# Fitting a helical minibinder to a nuclear transport factor 2 family protein

The surface the binder covers is mostly β-sheet, with aliphatic side chains set among threonines and serine and a few charged residues nearby. It belongs to a nuclear transport factor 2 family protein from Maribacter, and the 63-residue minibinder lays two helices across it. All structures and outcomes here are computed, and none has been confirmed by experiment.

Target sequence, possibly one domain of the protein: MKTSIFLLLWLPFMGLGQDVNQETQNELKALNERLFKEYTLNKNTKPLEECATEGFVLIAGNGMLETKDQAINGVDNVNVSEIKVQVDKVILSGNTGIVIGVLDMKGTIMGRPVPGKIRFSSTFLKFEDRWRLVTRTMTMMRRLE

Starting binder: MTEEEKKELLKLLKMAKKVQAILSKRIDELKAEGADIEVIDAVANSRFVVAFGYGQNKAKFDN

Here is the predicted structure of the unmutated complex.
Amino acid sequence: MKTSIFLLLWLPFMGLGQDVNQETQNELKALNERLFKEYTLNKNTKPLEECATEGFVLIAGNGMLETKDQAINGVDNVNVSEIKVQVDKVILSGNTGIVIGVLDMKGTIMGRPVPGKIRFSSTFLKFEDRWRLVTRTMTMMRRLE
Amino acid sequence: MTEEEKKELLKLLKMAKKVQAILSKRIDELKAEGADIEVIDAVANSRFVVAFGYGQNKAKFDN
Repeated sequence: MKTSIFLLLWLPFMGLGQDVNQETQNELKALNERLFKEYTLNKNTKPLEECATEGFVLIAGNGMLETKDQAINGVDNVNVSEIKVQVDKVILSGNTGIVIGVLDMKGTIMGRPVPGKIRFSSTFLKFEDRWRLVTRTMTMMRRLE
Repeated sequence: MTEEEKKELLKLLKMAKKVQAILSKRIDELKAEGADIEVIDAVANSRFVVAFGYGQNKAKFDN
């Protein structure tokens, strides 16, 4: 009987101590980051087109709504050279996931300098075994001391 | 408002109502499942923000 076989069986058992929710949180963090970075840095709307539901709405920093089509067609209004996506929290229950954090961008949006950091919330629901982006909110943060 | 602008605004209003309905259903399901209040509140907040934006856009359509 080989000790290594026993250790391999034990390792999967010790891995079960890791929260399954943590794996899903990491998945949602990565999806959220990919959606932001592809859109802003590469002007690539494909991840958003595939992930967002047809009814997706975005609440922009000024409080106005945008449709999925408006967000996709507006990609050229975002001229960002650097983006940091900081995730502060993932709220998760079954088929519901909400990623909350801060965007820190260098560049322009609608021809105006990004005035500061942006608080975001991305709401995902799982449909047909796929996480779909249902809505996103963006709030301008005041300059911090 | 142009006819094209009005058509786009109607599409926006329809999509916002659909998102509100989806989130409302999910809130009811989460309550029935006994989900933590933090989860329910996060979904409810998302719905509230969508409803707020809907109201602002609806006012423009009605004028």

On the binder's first helix, K11 forms a salt bridge with target D69, L12 rests on target L65, E66 and T67, and R26 hydrogen-bonds to target T96. The second helix meets the sheet largely through small side chains. Each mutant is made from the baseline, the best design so far, and compared with it. Substitutions always refer to the binder.

## E38V/S46Y

Is predicted binding tighter, looser or the same with E38V/S46Y?

Much looser. In the baseline's second helix, E38 forms a salt bridge with target K89 and S46 hydrogen-bonds to target T123. Valine cannot pair with a charge, and tyrosine carries its hydroxyl on a much larger side chain than serine. The mutant has no reliable placement on the target, and either substitution could be responsible.

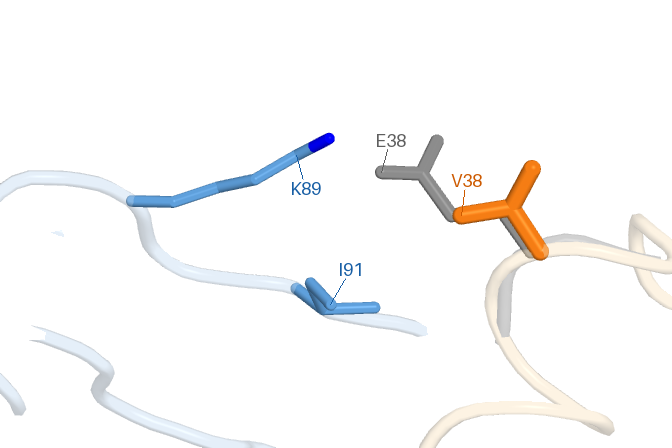
E38V is overlaid on the earlier pose near target K89 and I91, with the old side chain gray, the new one orange and target residues blue. The close-ups each come from a single predicted structure, whose polar contacts are dashed; the text follows the consensus of the predictions, so the two can differ.

## V19F/V43G

True or false: V19F/V43G changes predicted binding very little.

False; predicted binding deteriorates sharply. Binder V19, on the first helix, sits against target V57, while binder V43, on the second, grazes target T96 and I98. Phenylalanine may crowd the first site, and glycine removes a side chain and tends to destabilize helices. With no dependable model of the complex, these possibilities stay unresolved.

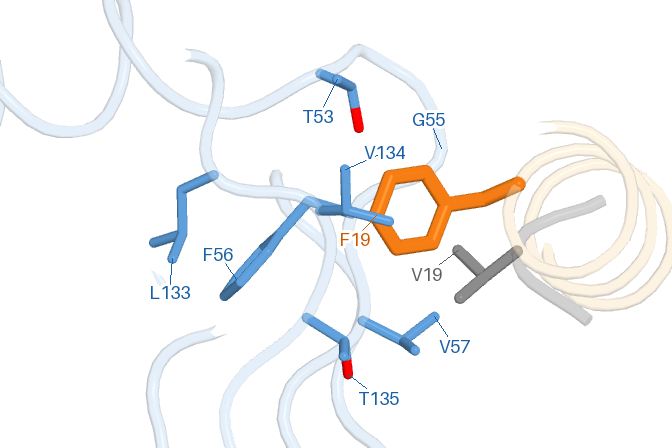
V19F is overlaid on the earlier pose near target G55, V57, V134 and T135.

## I22F

Does predicted binding go up, go down or stay flat after I22F?

Far down. Binder I22, on the first helix, makes only glancing contact with target L125 and F127. An aromatic ring suits such neighbors chemically, yet the mutant cannot be placed with confidence. The ring may be the wrong shape for the available space.

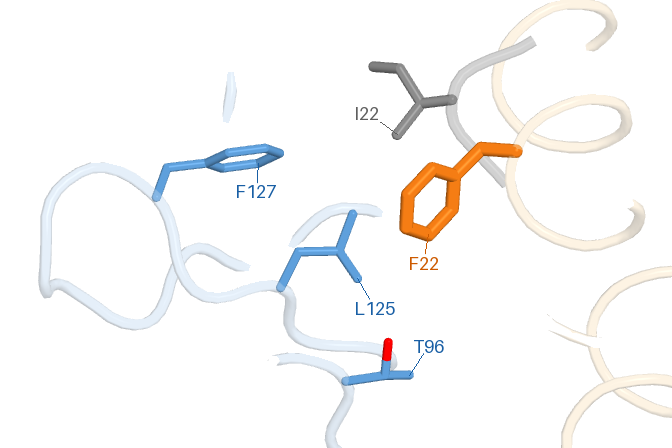
I22F is shown with target T96, L125 and F127.

## L23I

What is expected to happen to binding in the L23I mutant?

It likely drops a long way. Binder L23 extends from the first helix to brush target T123, L125, V134 and T135. Isoleucine has the same size but branches closer to the backbone, and no convincing bound arrangement emerges. The light contacts alone do not explain so large an effect.

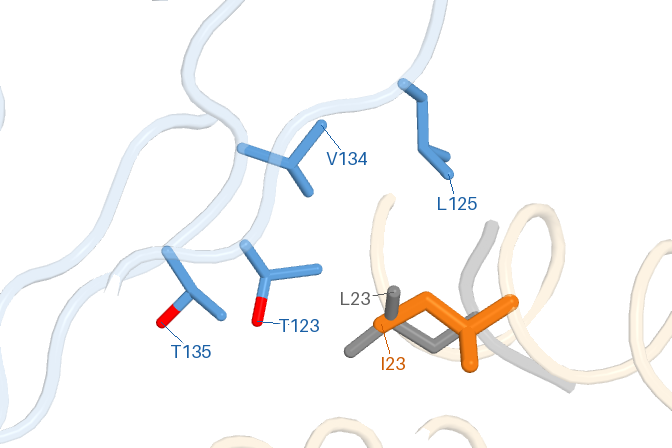
L23I is shown with target T123, L125, V134 and T135.

## L30V

What is the verdict on L30V: tighter, looser or unchanged predicted binding?

Looser. Binder L30 just reaches target S93 and T96, and with valine the binder's position becomes uncertain. Valine is shorter and less favorable in helices, so it may weaken either this marginal contact or the first helix itself.

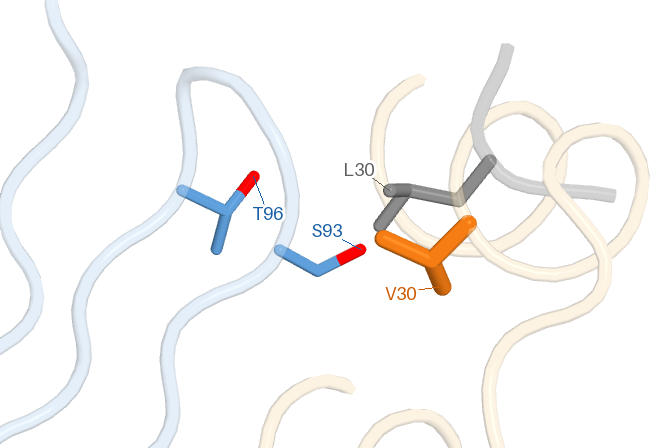
L30V is shown with target S93 and T96.

## V43F

True or false: V43F leaves predicted binding close to that of the baseline.

False; predicted binding improves, and V43F is carried forward. Where valine only skims target T96 and I98, phenylalanine lies against both and also against target I91 and S93. The ring plausibly fills a gap over this partly hydrophobic patch. The whole binder shifts too: its L12 leaves target L65, E66 and T67 for E54 and G55, and its M15 reaches target T53.

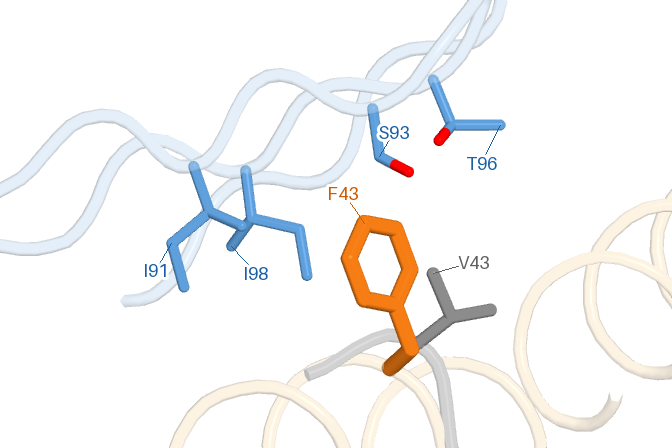
V43F is shown with target I91, S93, T96 and I98.

## V39E/F43V

Up, down or flat: where does predicted binding go after V39E/F43V?

Steeply down. Binder V39 and F43 both rest on target I91 in the baseline. This mutant removes the ring and puts a charge beside that hydrophobic residue, and it yields no trustworthy pose. Lost packing and the cost of burying glutamate could both contribute.

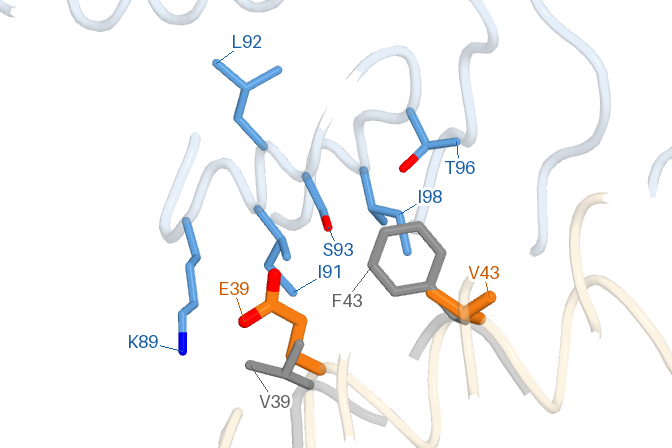
V39E/F43V is overlaid on the earlier pose near target K89, I91, S93, T96 and I98.

## V49W

What is predicted to happen to binding with V49W?

It likely falls a great deal. Binder V49, on the second helix, contacts target I59. Tryptophan keeps that contact and adds target T137, but the binder moves. Its E38 gains a salt bridge with target K89, while its L12 loses target E54 and its M15 and K18 lose target F127. In this baseline, which carries F43, making room for tryptophan seems to cost the first helix some of its packing.

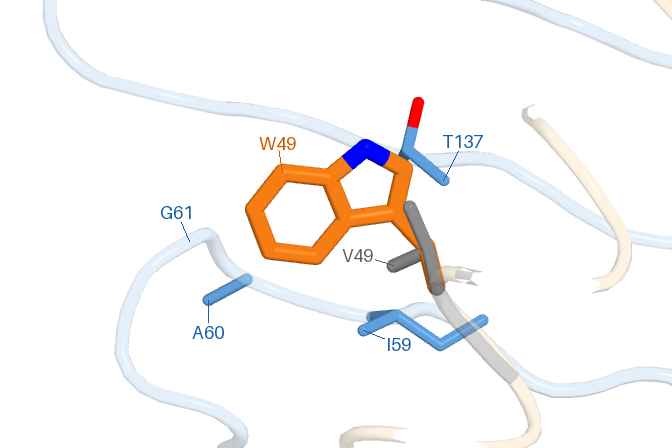
V49W is shown near target I59, A60, G61 and T137, with the old binder overlaid on the new pose.

## K11S/M15N

Does K11S/M15N make predicted binding tighter, looser or the same?

About the same, so the baseline stays. Binder K11 hardly reaches target E54, whereas serine hydrogen-bonds to it. Binder M15 lies against target T53 and F127, whereas asparagine hydrogen-bonds to target T53 and the G55 backbone and nestles against E54 and G55. Binder K18 also loses target F127. The new polar contacts may roughly offset the lost hydrophobic ones.

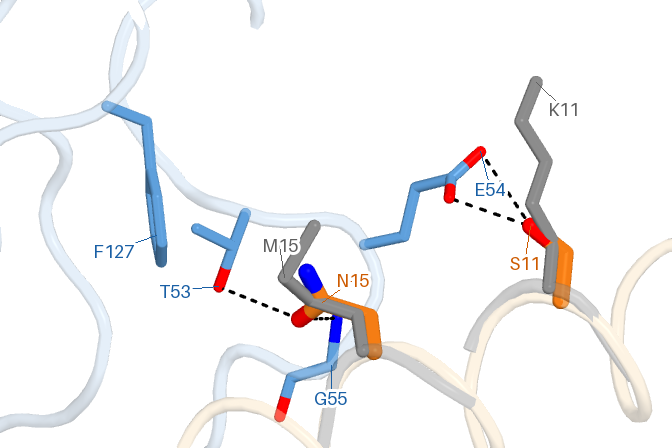
K11S/M15N is shown with target T53, E54, G55 and F127.

## E8N/F43Q

True or false: E8N/F43Q makes little difference to predicted binding.

False; predicted binding is far weaker. Binder E8, on the first helix, has no consistent partner on the target, while binder F43 covers target I91, S93, T96 and I98. The mutant settles into no clear pose. Trading the ring for polar glutamine is the more obvious suspect, but an effect of E8N cannot be excluded.

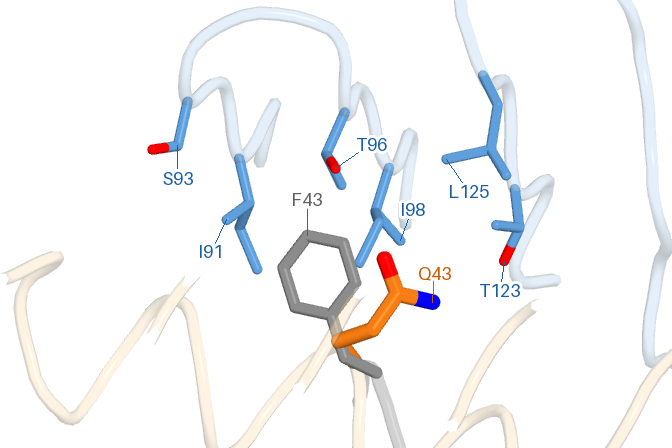
F43Q is shown with target I91, S93, T96, I98, T123 and L125.

## L12N

Is predicted binding up, down or flat after L12N?

Up, and L12N joins V43F in the baseline. Like leucine, asparagine sits against target E54 and G55, but it also hydrogen-bonds to the G55 backbone. Binder M15 gains contact with target E54 as well. A glutamate and a glycine offer little hydrophobic surface, so a small amide probably suits this loop better.

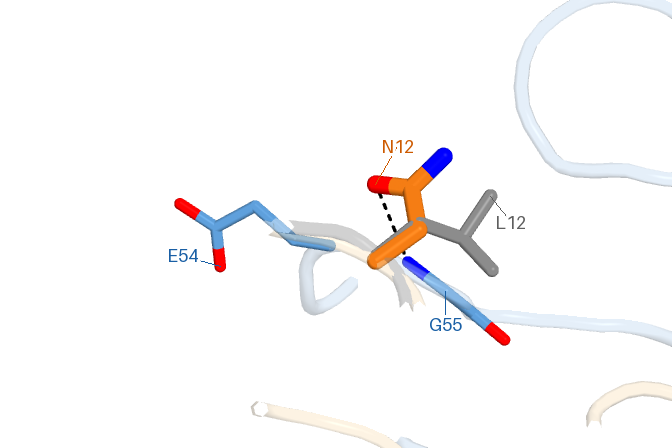
L12N is shown with target E54 and G55.

## F52Y

How is binding expected to respond to F52Y?

It likely stays about level, and the substitution is not kept. Either ring on the second helix leans on target L65, while elsewhere binder M15 loses target T53. The added hydroxyl finds no hydrogen-bond partner on the target, which may be why it brings no benefit.

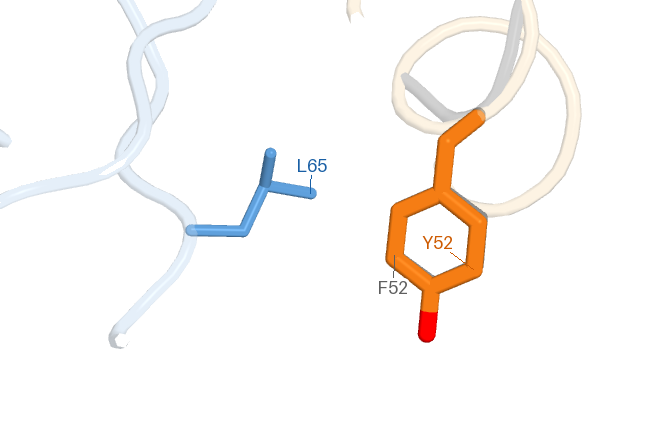
F52Y is shown with target L65.

## I22L/V49W

Tighter, looser or the same: what is the prediction for I22L/V49W?

Much looser. Leucine retains binder I22's contacts with target L125 and F127 and adds V134. Tryptophan exchanges binder V49's contact with target I59 for G61, T137 and T139. The binder shifts, and its N12 gives up target E54 and G55, hydrogen bond included, for L65 and T67, while its E8 hydrogen-bonds to target Q70. This arrangement may sit poorly with binder F43, though the effects of the two substitutions cannot be separated.

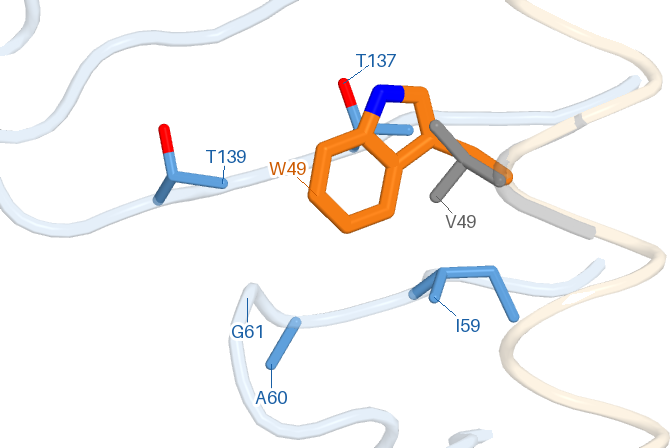
V49W is shown near target I59, G61, T137 and T139, with the old binder overlaid on the new pose.

## F43V

True or false: compared with the baseline, F43V hardly alters predicted binding.

False; predicted binding deteriorates greatly. The ring's packing against target I91, S93, T96 and I98 dwindles to a light touch on T96 and I98. As the pose shifts, binder N12 leaves target E54 and G55 for L65 and T67, and hydrogen-bonds to target Q70 in place of the G55 backbone. The ring appears to support this baseline's pose, and nothing here makes up for its removal.

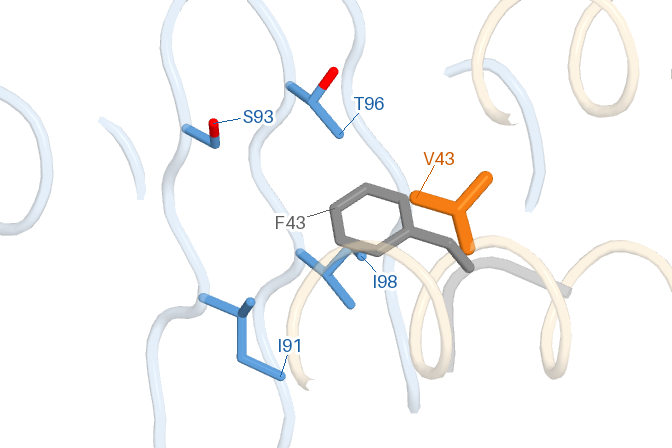
F43V is shown with target I91, S93, T96 and I98.

## Q56M

After Q56M, does predicted binding rise, fall or stay flat?

It stays roughly flat, and the baseline keeps Q56. Glutamine and methionine both reach from the second helix to target L65. They are similar in length, and a more hydrophobic side chain seems to add little here.

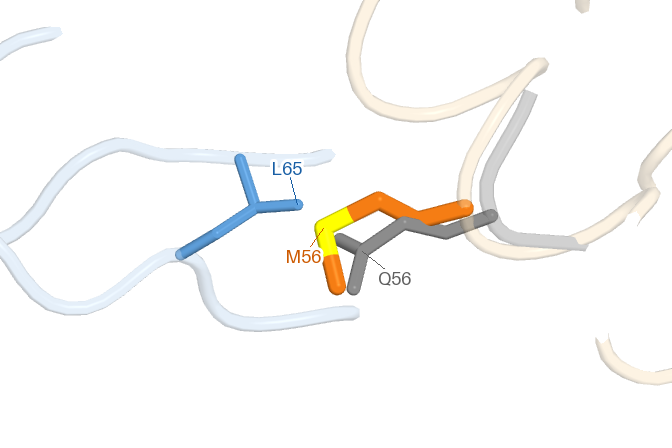
Q56M is shown with target L65.

## L23F

What does the prediction say about binding in the L23F mutant?

It likely goes far down. In this baseline, binder L23 only brushes target L125, whereas phenylalanine presses against target T96, T123, L125 and V134. The added contacts do not explain the loss. Taken with L23I, it suggests that leucine's particular shape matters, perhaps for packing within the binder.

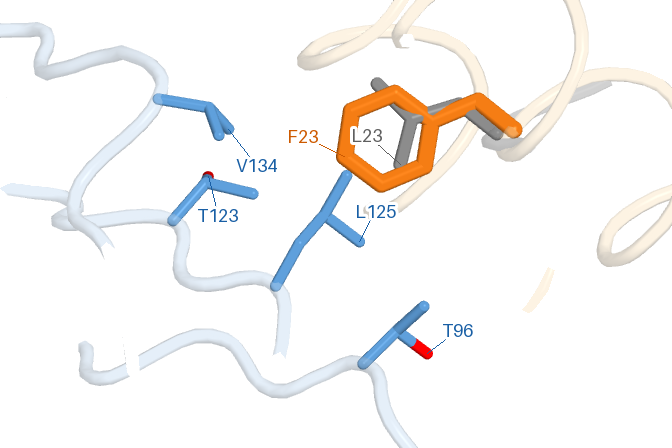
L23F is shown with target T96, T123, L125 and V134.

## F43V/V49W

Is predicted binding tighter, looser or the same with F43V/V49W?

Tighter, and this mutant becomes the baseline. Binder position 43 goes from covering target I91, S93, T96 and I98 to grazing T96 and I98, while position 49 moves from target I59 to G61, T137 and T139. In the shifted pose, binder N12 trades target E54 and G55, along with its backbone hydrogen bond, for L65 and T67, and binder M15 settles on target G55.

F43V alone is far worse on the same baseline, so W49 makes the difference, plausibly by spreading its broad ring over the target's glycine and threonines. Yet W49 makes those same contacts in the much poorer I22L/V49W mutant, which retains F43. A reasonable inference is that large rings at 43 and 49 favor competing poses, so each helps when the other position is small.

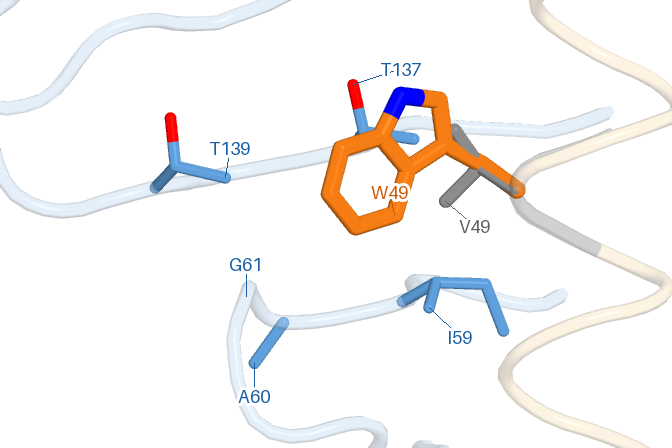
V49W is shown with target I59, A60, G61, T137 and T139, with the old binder overlaid on the new pose.

## The resulting design

The best design overall comes from F43V/V49W and is predicted to bind far better than the starting binder. Because position 43 has returned to valine, it differs from the start only by L12N/V49W.

Final binder: MTEEEKKELLKNLKMAKKVQAILSKRIDELKAEGADIEVIDAVANSRFWVAFGYGQNKAKFDN

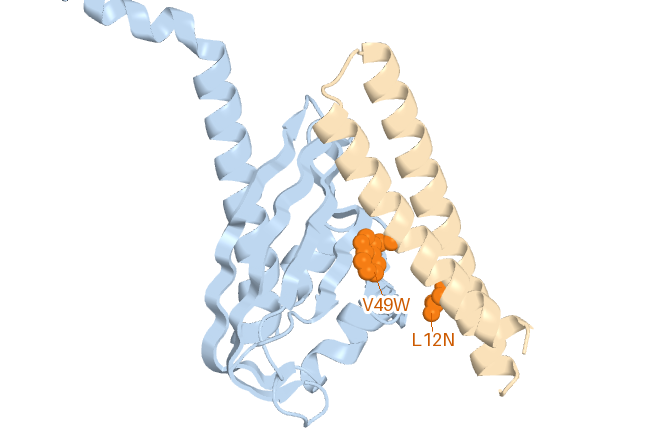
The final complex is shown with the target pale blue, the binder pale orange and the L12N and V49W side chains as orange spheres.

## What this target wants from a binder

The predictions favor hydrophobic packing across the sheet, supported by polar contacts. In the confidently modelled final interface, the binder's second helix places V39 and A42 on target I91, V50 on target V57 and T135, and W49 on target G61, T137 and T139. Its acidic E38 pairs with target K89, and its small S46 hydrogen-bonds to target T123. Binder F52, Q56 and N57 gather around target G63, with N57 bonding to the backbone. Tyrosine at 52 and methionine at 56 are tolerated in the earlier pose, without predicted gain.

On the binder's first helix, M15 covers target G55, V19 meets target V134 and T135, and R26 hydrogen-bonds to target T96 and the N95 backbone. Asparagine is favored at binder position 12, although its advantage is shown only in the F43 pose, whose hydrogen bond to target G55 the final design lacks.

The predictions also favor keeping binder I22, L23 and L30, however slight their starting contacts look. They argue against phenylalanine at 22 or 23 and β-branched residues at 23 or 30. Less certainly, since these appear only in double mutants, they argue against rings at 19 or 46, loss of the charge at 38, a charge at 39, and glycine or glutamine at 43. Above all, they favor one large aromatic residue at either 43 or 49 with valine at the other, and the best pairing seen is V43 with W49.